# A nanobody against a helical site on a DUF1828 protein

A protein surface that mixes nonpolar and charged groups poses a double problem: a binder must cover the nonpolar ones closely without stripping water from charges it cannot pair. The DUF1828 domain-containing protein from Catenibacterium presented such a surface to a series of nanobody variants. All structures and binding changes described here were computed by a model, not measured.

Target sequence: MLNYQKLLMPYKNFKGEHMIVYAFVHNRSYKLSDQASTITNLIDTYQLDADKKEKISAICYMHDARIRQNEIVMNIDDDELYIKLNEFGKMLVEIENIFTQESAYSQ

Starting nanobody: QLQLVESGGGLVQAGGSMRLSCAASRNVDFPFDGWHRQAPGKQRELVAKIQDGTLNYADSVKGRFTISRDNTKNTVYLQMNSLKVEDTAVYYCAAVPRATLTLYWGQGTQVTVSS

This is the structural model for those sequences.
């Protein structure tokens, strides 16, 4: 069953677009997903090497999120949806910052 | 190179207590510290974490386990009380230093809870 909500986040990606998070409801829990947009958009502009893959994985791990074929997902119980939704958005910003802020210091 | 070394595991009777330690080889800022465990035939699961001062626990250990950090010793602890046979597993510590954002794992320490 393809029941989900498309949520415009108060955060913008590095292209200046509102980040979009998809929330799927299963019984009494939620799955948040970026539908692979974060990593896909980054690799259009930046190179994804092994160091950056490790950093992305560490950030996801810190937030109890997982990566599956560039899709970033977080499973949430229903009692902290707003807090976890905000955390998910901030996590996506942290991931983008690996690419957008690192280039300023690579000299 | 950062190394994490677990200690404190062993054999304990159900209802007993045990404290695990995870010492880091470098005194750096860690926005994340965590404990995982892996029972035979099961996947590794998060037990407890500290993320920027916020503590979280798996439901199966809430009220029985406590994670804490001693910054003067660069060590993270897992205090395990009211131990059950199902807590039997290899326990792994994990940490992410802020400067490198690299996930490090310890080698694991066996905890065996007998009835």
């Amino acid at each position: 069953m393809l029941n989900y909500q498309k949520l415009l986040m108060p955060y913008k990606n590095f292209k200046g677009e509102h980040m979009i998070v998809y929330a799927f409801v299963h019984n009494r829990s939620y799955k948040l997903s970026d539908q692979a947009s974060t990593i896909t958009n980054l690799i259009d502009t930046y190179q994804l090497d092994a160091d950056k893959k490790e950093k992305i994985s560490a950030i996801c791990y810190m937030h109890d999120a997982r990566i599956r074929q560039n899709e970033i997902v977080m499973n949430i119980d229903d009692d902290e949806l707003y807090i976890k939704l905000n955390e998910f958005g901030k996590m996506l910003v942290e991931i983008e910052n690996i690419f957008t802020q690192e280039s300023a210091y690579s000299q | 190179q950062l190394q994490l070394v677990e200690s404190g595991g062993g054999l304990v009777q159900a209802g007993g207590s045990m404290r695990l330690s995870c010492a880091a080889s470098r005194n750096v800022d860690f926005p994340f510290d965590g404990w995982h465990r892996q029972a035979p035939g099961k996947q590794r699961e998060l037990v407890a974490k500290i993320q920027d001062g916020t503590l979280n626990y798996a439901d199966s250990v809430k009220g029985r386990f406590t994670i804490s950090r001693d910054n003067t010793k660069n060590t993270v602890y897992l205090q395990m009380n009211s131990l059950k046979v199902e807590d039997t597993a290899v326990y792994y510590c994990a940490a992410v230093p802020r400067a490198t954002l690299t996930l490090y794992w310890g080698q694991g320490t066996q905890v065996t809870v007998s009835s």

Residues are numbered sequentially along each chain, not by an antibody scheme. The target's helical site held Ala58, Ile59, Tyr61, Met62 and His63, along with the charged Glu54, Lys55, Glu87 and Glu94; Asp64 lay in an adjoining loop. All three of the nanobody's binding loops (CDRs) reached target Met62, while its framework residues His36 and Trp105 met target Tyr61. Each candidate was built on the running best, initially the starting nanobody, and its edits were carried forward only if it ranked higher.

## CDR3 and the loops around target Met62

The first candidate carried T102I in CDR3, where the threonine only grazed target Glu54 and Ala58. Against the target, this variant was predicted to perform worse than the running best. It had no reliable pose, though a nonpolar side chain may have been a poor neighbour for the glutamate.

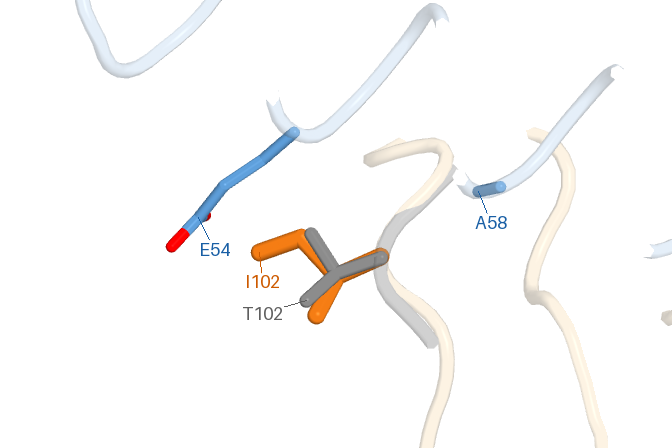
T102I beside target Glu54 and Ala58, with the old side chain gray, the new one orange and target residues blue. In every panel, a dashed line is a polar contact in that particular model; some don't hold up in repeat predictions, and the text doesn't count them.

The next combined P31V and F32I in CDR1 with Q51N in CDR2. All three original residues touched target Met62; Phe32 also met target Tyr61, and Gln51 hydrogen-bonded to the target's Met62 backbone and His63. With these edits, predicted binding weakened. The variant could not be placed with confidence, and no single edit could be blamed.

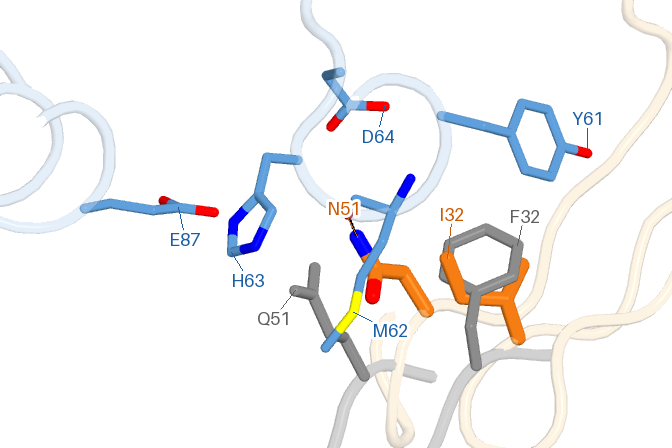
F32I and Q51N near target Tyr61, Met62 and His63.

P31E and T102K replaced the proline resting on target Met62 and the threonine near target Glu54. The model suggested that the pair enhanced recognition, and both edits entered the running best. Binder Lys102 lay against Glu54 and formed a salt bridge with it, while Glu31 kept the Met62 contact but approached the like charge of target Glu94. The bridge plausibly outweighed that repulsion, although neither edit was tested alone.

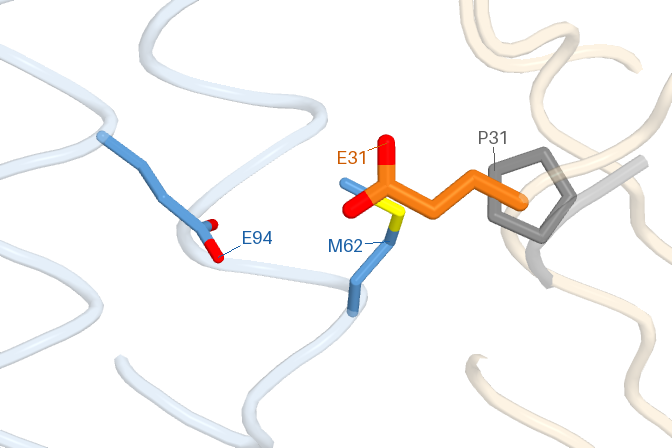
P31E beside target Met62 and Glu94.

## The helix face from target Glu54 to Met62

F32Q, Q51Y and L103M altered all three loops. In the running best, Phe32 covered target Tyr61 and Met62, Gln51 now simply leaned on Met62, and Leu103 of CDR3 met Tyr61. The variant performed far worse in the prediction and yielded no dependable pose. Losing aromatic cover at binder position 32 was one possible cause.

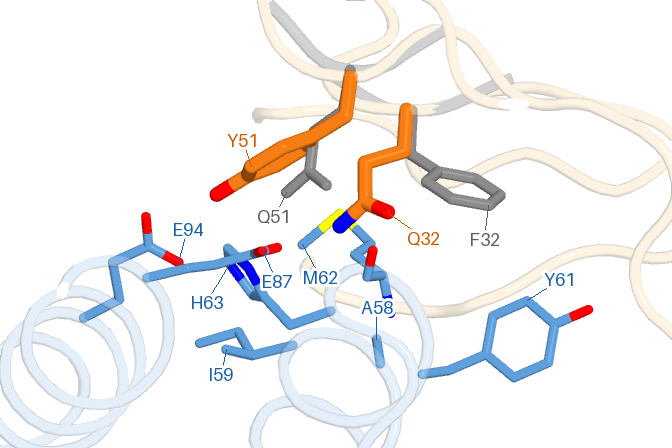
Q51Y and F32Q, laid onto the earlier design's pose, near target Tyr61, Met62 and His63.

L101D changed a CDR3 leucine that nestled against target Lys55 and Ile59. With this edit, modelled binding weakened sharply. No trustworthy structure emerged, but the short, charged aspartate probably gave up nonpolar contact and was costly to dehydrate. A nearby lysine need not invite an acid, since much of its side chain is hydrocarbon.

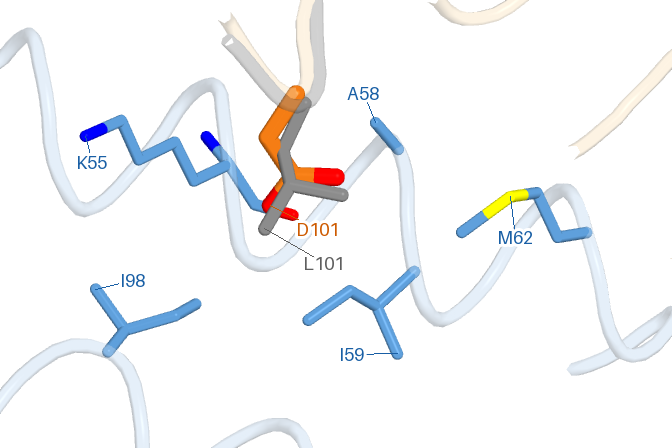
L101D, laid onto the earlier pose, beside target Lys55 and Ile59.

V96F and K102D replaced the CDR3 valine seated on target Ala58 and Met62 and the lysine paired with target Glu54. The model suggested that they greatly hindered recognition, and it left the pose uncertain. Aspartate would be expected to repel Glu54, and phenylalanine may have crowded the helix.

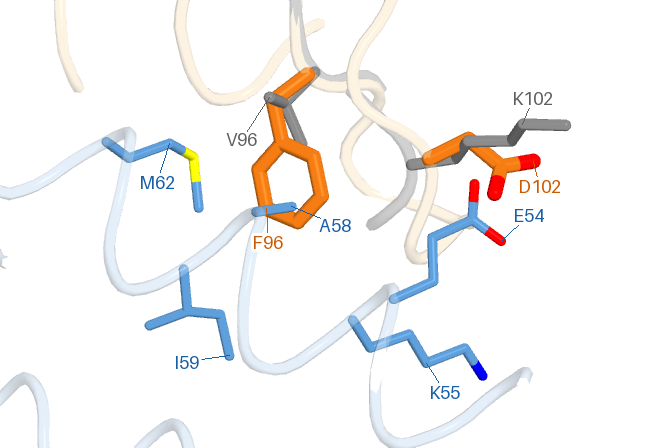
V96F and K102D, overlaid on the earlier pose, with target Glu54, Ala58 and Met62.

F32S and L103F changed two residues that touched target Tyr61, the former also reaching Met62. This candidate was predicted to perform far worse than the running best. Its contacts were unresolved; serine may have left a gap, or the rigid ring may have fitted badly where leucine had been.

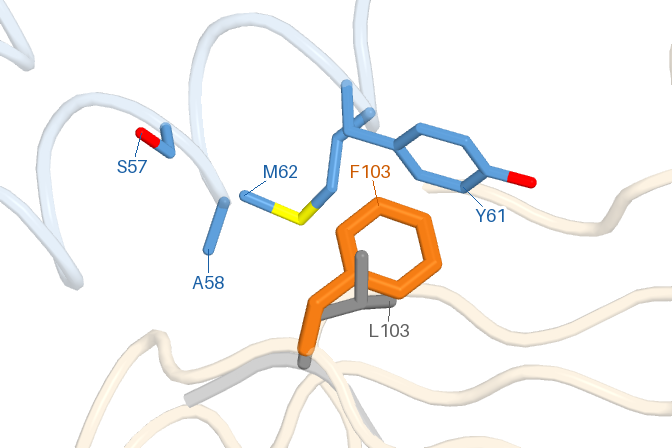
L103F, overlaid on the earlier pose, near target Ala58 and Tyr61.

E31R and L101F replaced the glutamate near target Met62 and Glu94 and the leucine on target Lys55 and Ile59. With both, computed binding weakened, and no clear pose was found. Arginine should complement Glu94, so suspicion fell on the bulkier ring at binder position 101, though the edits were not separated.

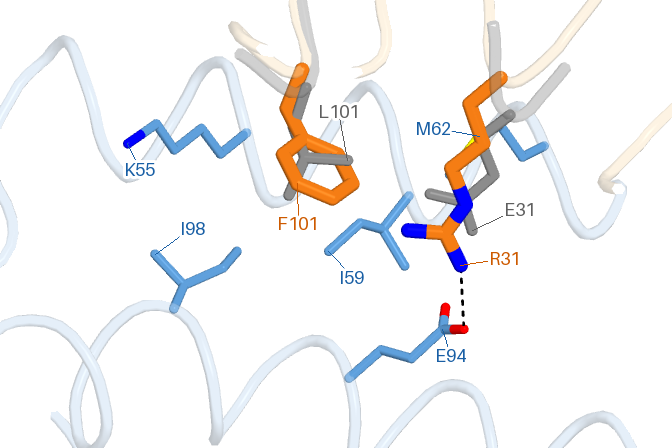
L101F and E31R with target Lys55, Ile59, Met62 and Glu94.

Another candidate joined E31M, at the contact with target Met62, to V96Y and L101Y, where valine and leucine together covered target Lys55, Ala58, Ile59 and Met62. The model indicated much poorer recognition and gave no firm placement. Two tyrosines may have been too large for the space these aliphatic residues had filled.

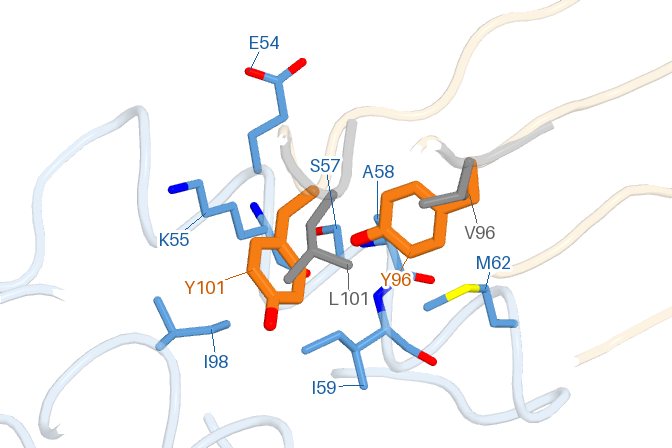
L101Y and V96Y, laid onto the earlier pose, near target Lys55, Ala58 and Ile59.

L101F and L103W enlarged two CDR3 leucines, the first lying on target Lys55 and Ile59, the second on target Tyr61. Against the target, the variant's predicted performance fell far below the running best. Without a reliable pose the reason remained an inference: shape seemed to matter more here than added nonpolar area.

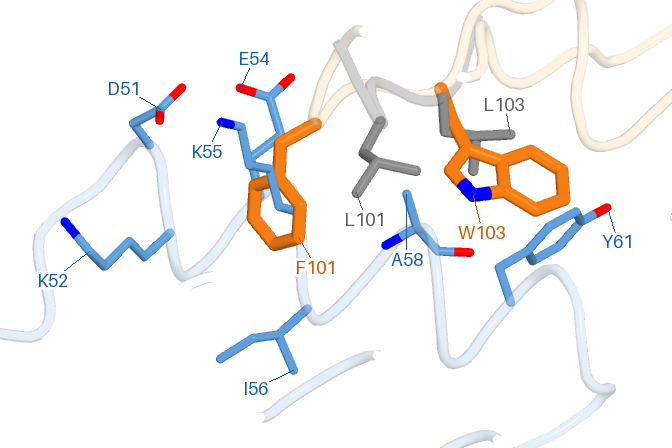
L101F and L103W, overlaid on the earlier pose, with target Lys55, Ala58 and Tyr61.

## CDR1 and CDR2 at the end of the helix

E31M, F32M and K49S all affected neighbours of target Met62. Binder Glu31 and Phe32 lay against it, the latter also against target Tyr61, and Lys49 of CDR2 hydrogen-bonded to its backbone. With these edits, predicted binding weakened greatly and the pose became uncertain. Serine was probably too short to keep the hydrogen bond, and the lost ring may have added to the cost.

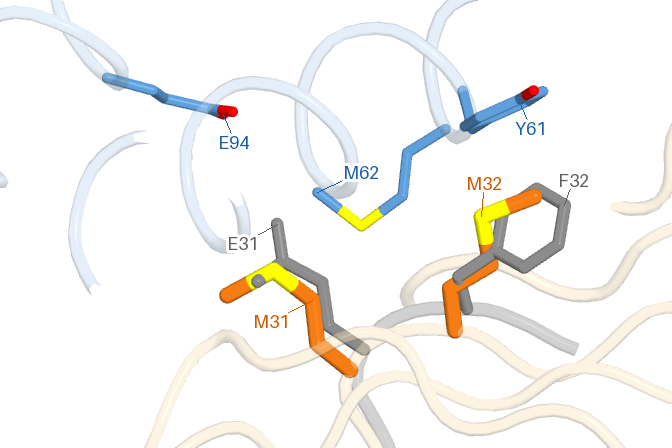
F32M and E31M beside target Tyr61, Met62 and Glu94.

Q51L replaced the CDR2 glutamine that rested on target Met62. The model suggested that this edit greatly enhanced recognition, and it joined the running best. Leu51 contacted both Met62 and His63 of the target, and binder Lys49 gained a salt bridge to target Asp64. Leucine likely covered this patch without the cost of burying an amide that had no steady hydrogen-bond partner.

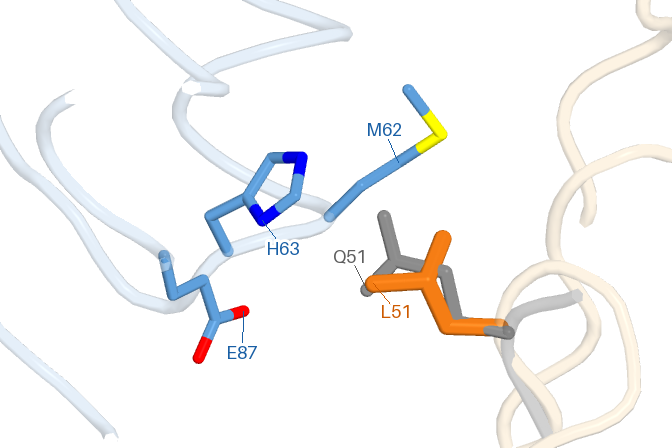
Q51L beside target Met62, His63 and Glu87.

K49M and L51S then changed both the lysine, which held the target's Met62 backbone and Asp64, and the leucine on target Met62 and His63. The variant was predicted to perform far worse than the running best. No credible pose resulted, but methionine could not form the salt bridge and serine offered little nonpolar surface, so both may have contributed.

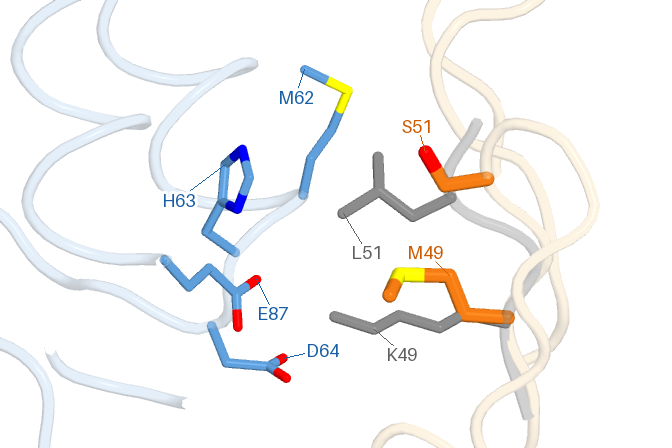
K49M and L51S, laid onto the earlier pose, near target Met62, His63 and Asp64.

E31R, F32Y and L55I came together. Binder Glu31 sat on target Met62 near Glu94, binder Phe32 touched target Tyr61 and Met62, and Leu55 of CDR2 made no lasting contact. With these edits, predicted binding improved, and all three were carried forward. Arg31 kept the Met62 contact and formed a salt bridge with Glu94, Tyr32 touched only Met62, and Ile55 still had no regular partner. Turning repulsion into attraction was the likeliest explanation, although E31R was not isolated.

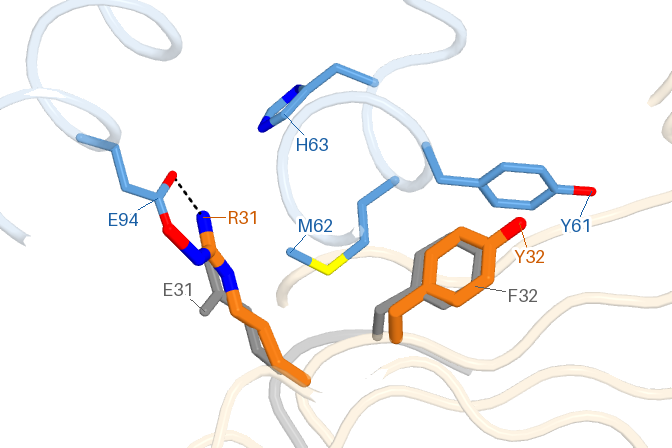
E31R and F32Y with target Tyr61, Met62 and Glu94.

L51F put a ring in place of the leucine on target Met62 and His63. The model suggested that recognition was essentially unaffected, so leucine stayed. Phenylalanine touched the same residues, implying that there was room for its bulk but little to gain from it.

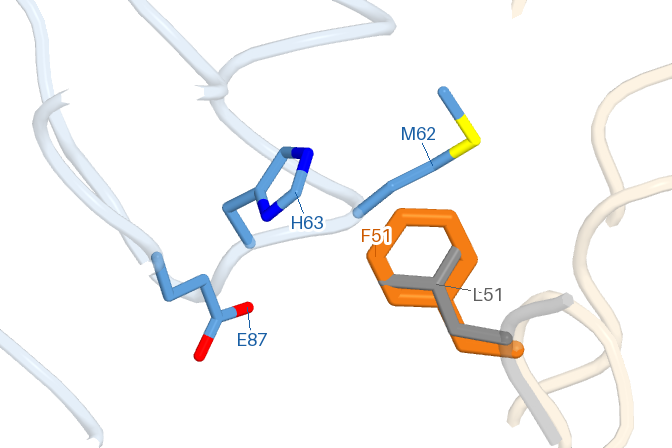
L51F beside target Met62, His63 and Glu87.

R31P and L51N replaced the arginine engaging target Met62 and Glu94 and the leucine covering target Met62 and His63. In the prediction, this variant performed far worse than the running best. Pro31 still touched Met62 but offered no salt bridge, and Asn51 hydrogen-bonded to the Met62 backbone and His63. Binder Lys49 paired with target Glu87 while nearing the like charge of target Lys84, and binder Val96 lost contact with target Ala58. The new polar bonds apparently failed to repay the lost packing and the bridge to Glu94.

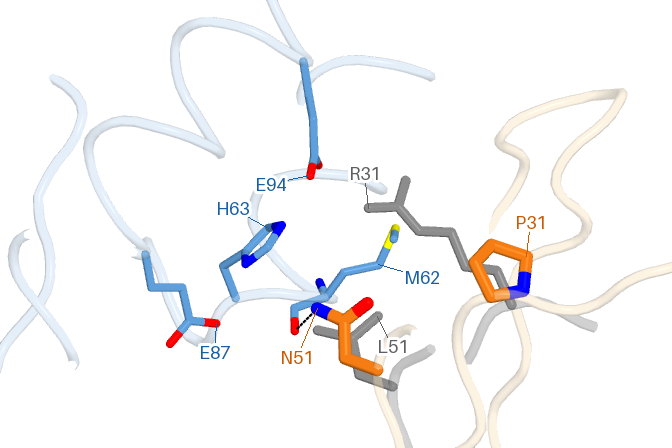
L51N and R31P near target Met62, His63, Glu87 and Glu94.

R31K and Y32F changed two CDR1 residues lying on target Met62, the arginine also pairing with target Glu94. With these edits, computed binding held steady, and the running best was retained. Lys31 and Phe32 preserved those contacts, while binder Asp52 drew near the like-charged Glu94 and binder Val96 left target Ala58. A positive charge and an aromatic ring seemed to matter more than the exact residues supplying them.

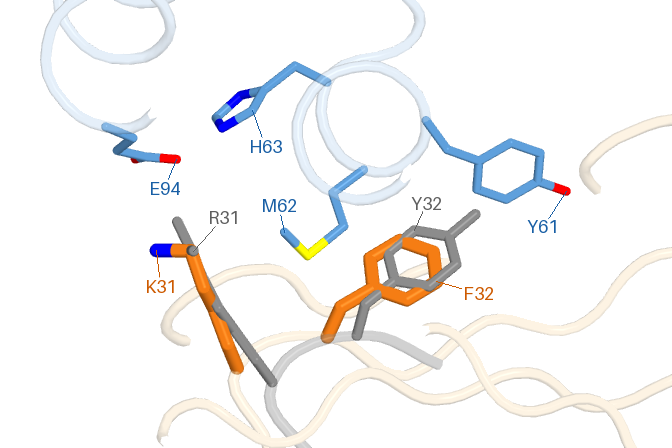
R31K and Y32F with target Tyr61, Met62 and Glu94.

## The interface as a whole

The best design overall differed from the start by P31R, F32Y, Q51L, L55I and T102K. It was predicted to bind far better than the starting nanobody, and its interface was modelled with confidence.

Final nanobody: QLQLVESGGGLVQAGGSMRLSCAASRNVDFRYDGWHRQAPGKQRELVAKILDGTINYADSVKGRFTISRDNTKNTVYLQMNSLKVEDTAVYYCAAVPRATLKLYWGQGTQVTVSS

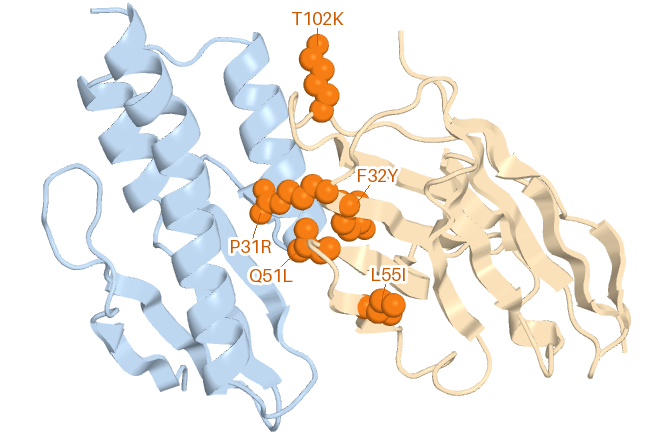
The final complex, with the target pale blue, the binder pale orange and side chains that differ from the start as orange spheres.

The predictions favoured a close-fitting nonpolar centre bordered by complementary charges. Around target Met62, that meant leucine or phenylalanine at binder position 51, where Q51L gave the clearest single-edit gain, and tyrosine or phenylalanine at 32. Binder Val96, Leu101 and Leu103 covered the helix face, while the unedited His36 and Trp105 held target Tyr61. At the rim, the favoured binder offered arginine or lysine at 31 to target Glu94, Lys49 to target Asp64 and the Met62 backbone, and Lys102 to target Glu54.

The predictions argued directly against aspartate at binder position 101 and isoleucine at 102. Less certainly, because those edits came in groups, they disfavoured aromatic bulk at 96, 101 and 103, nonaromatic residues at 32, small polar residues at 51, an acid at 102 and the loss of Lys49.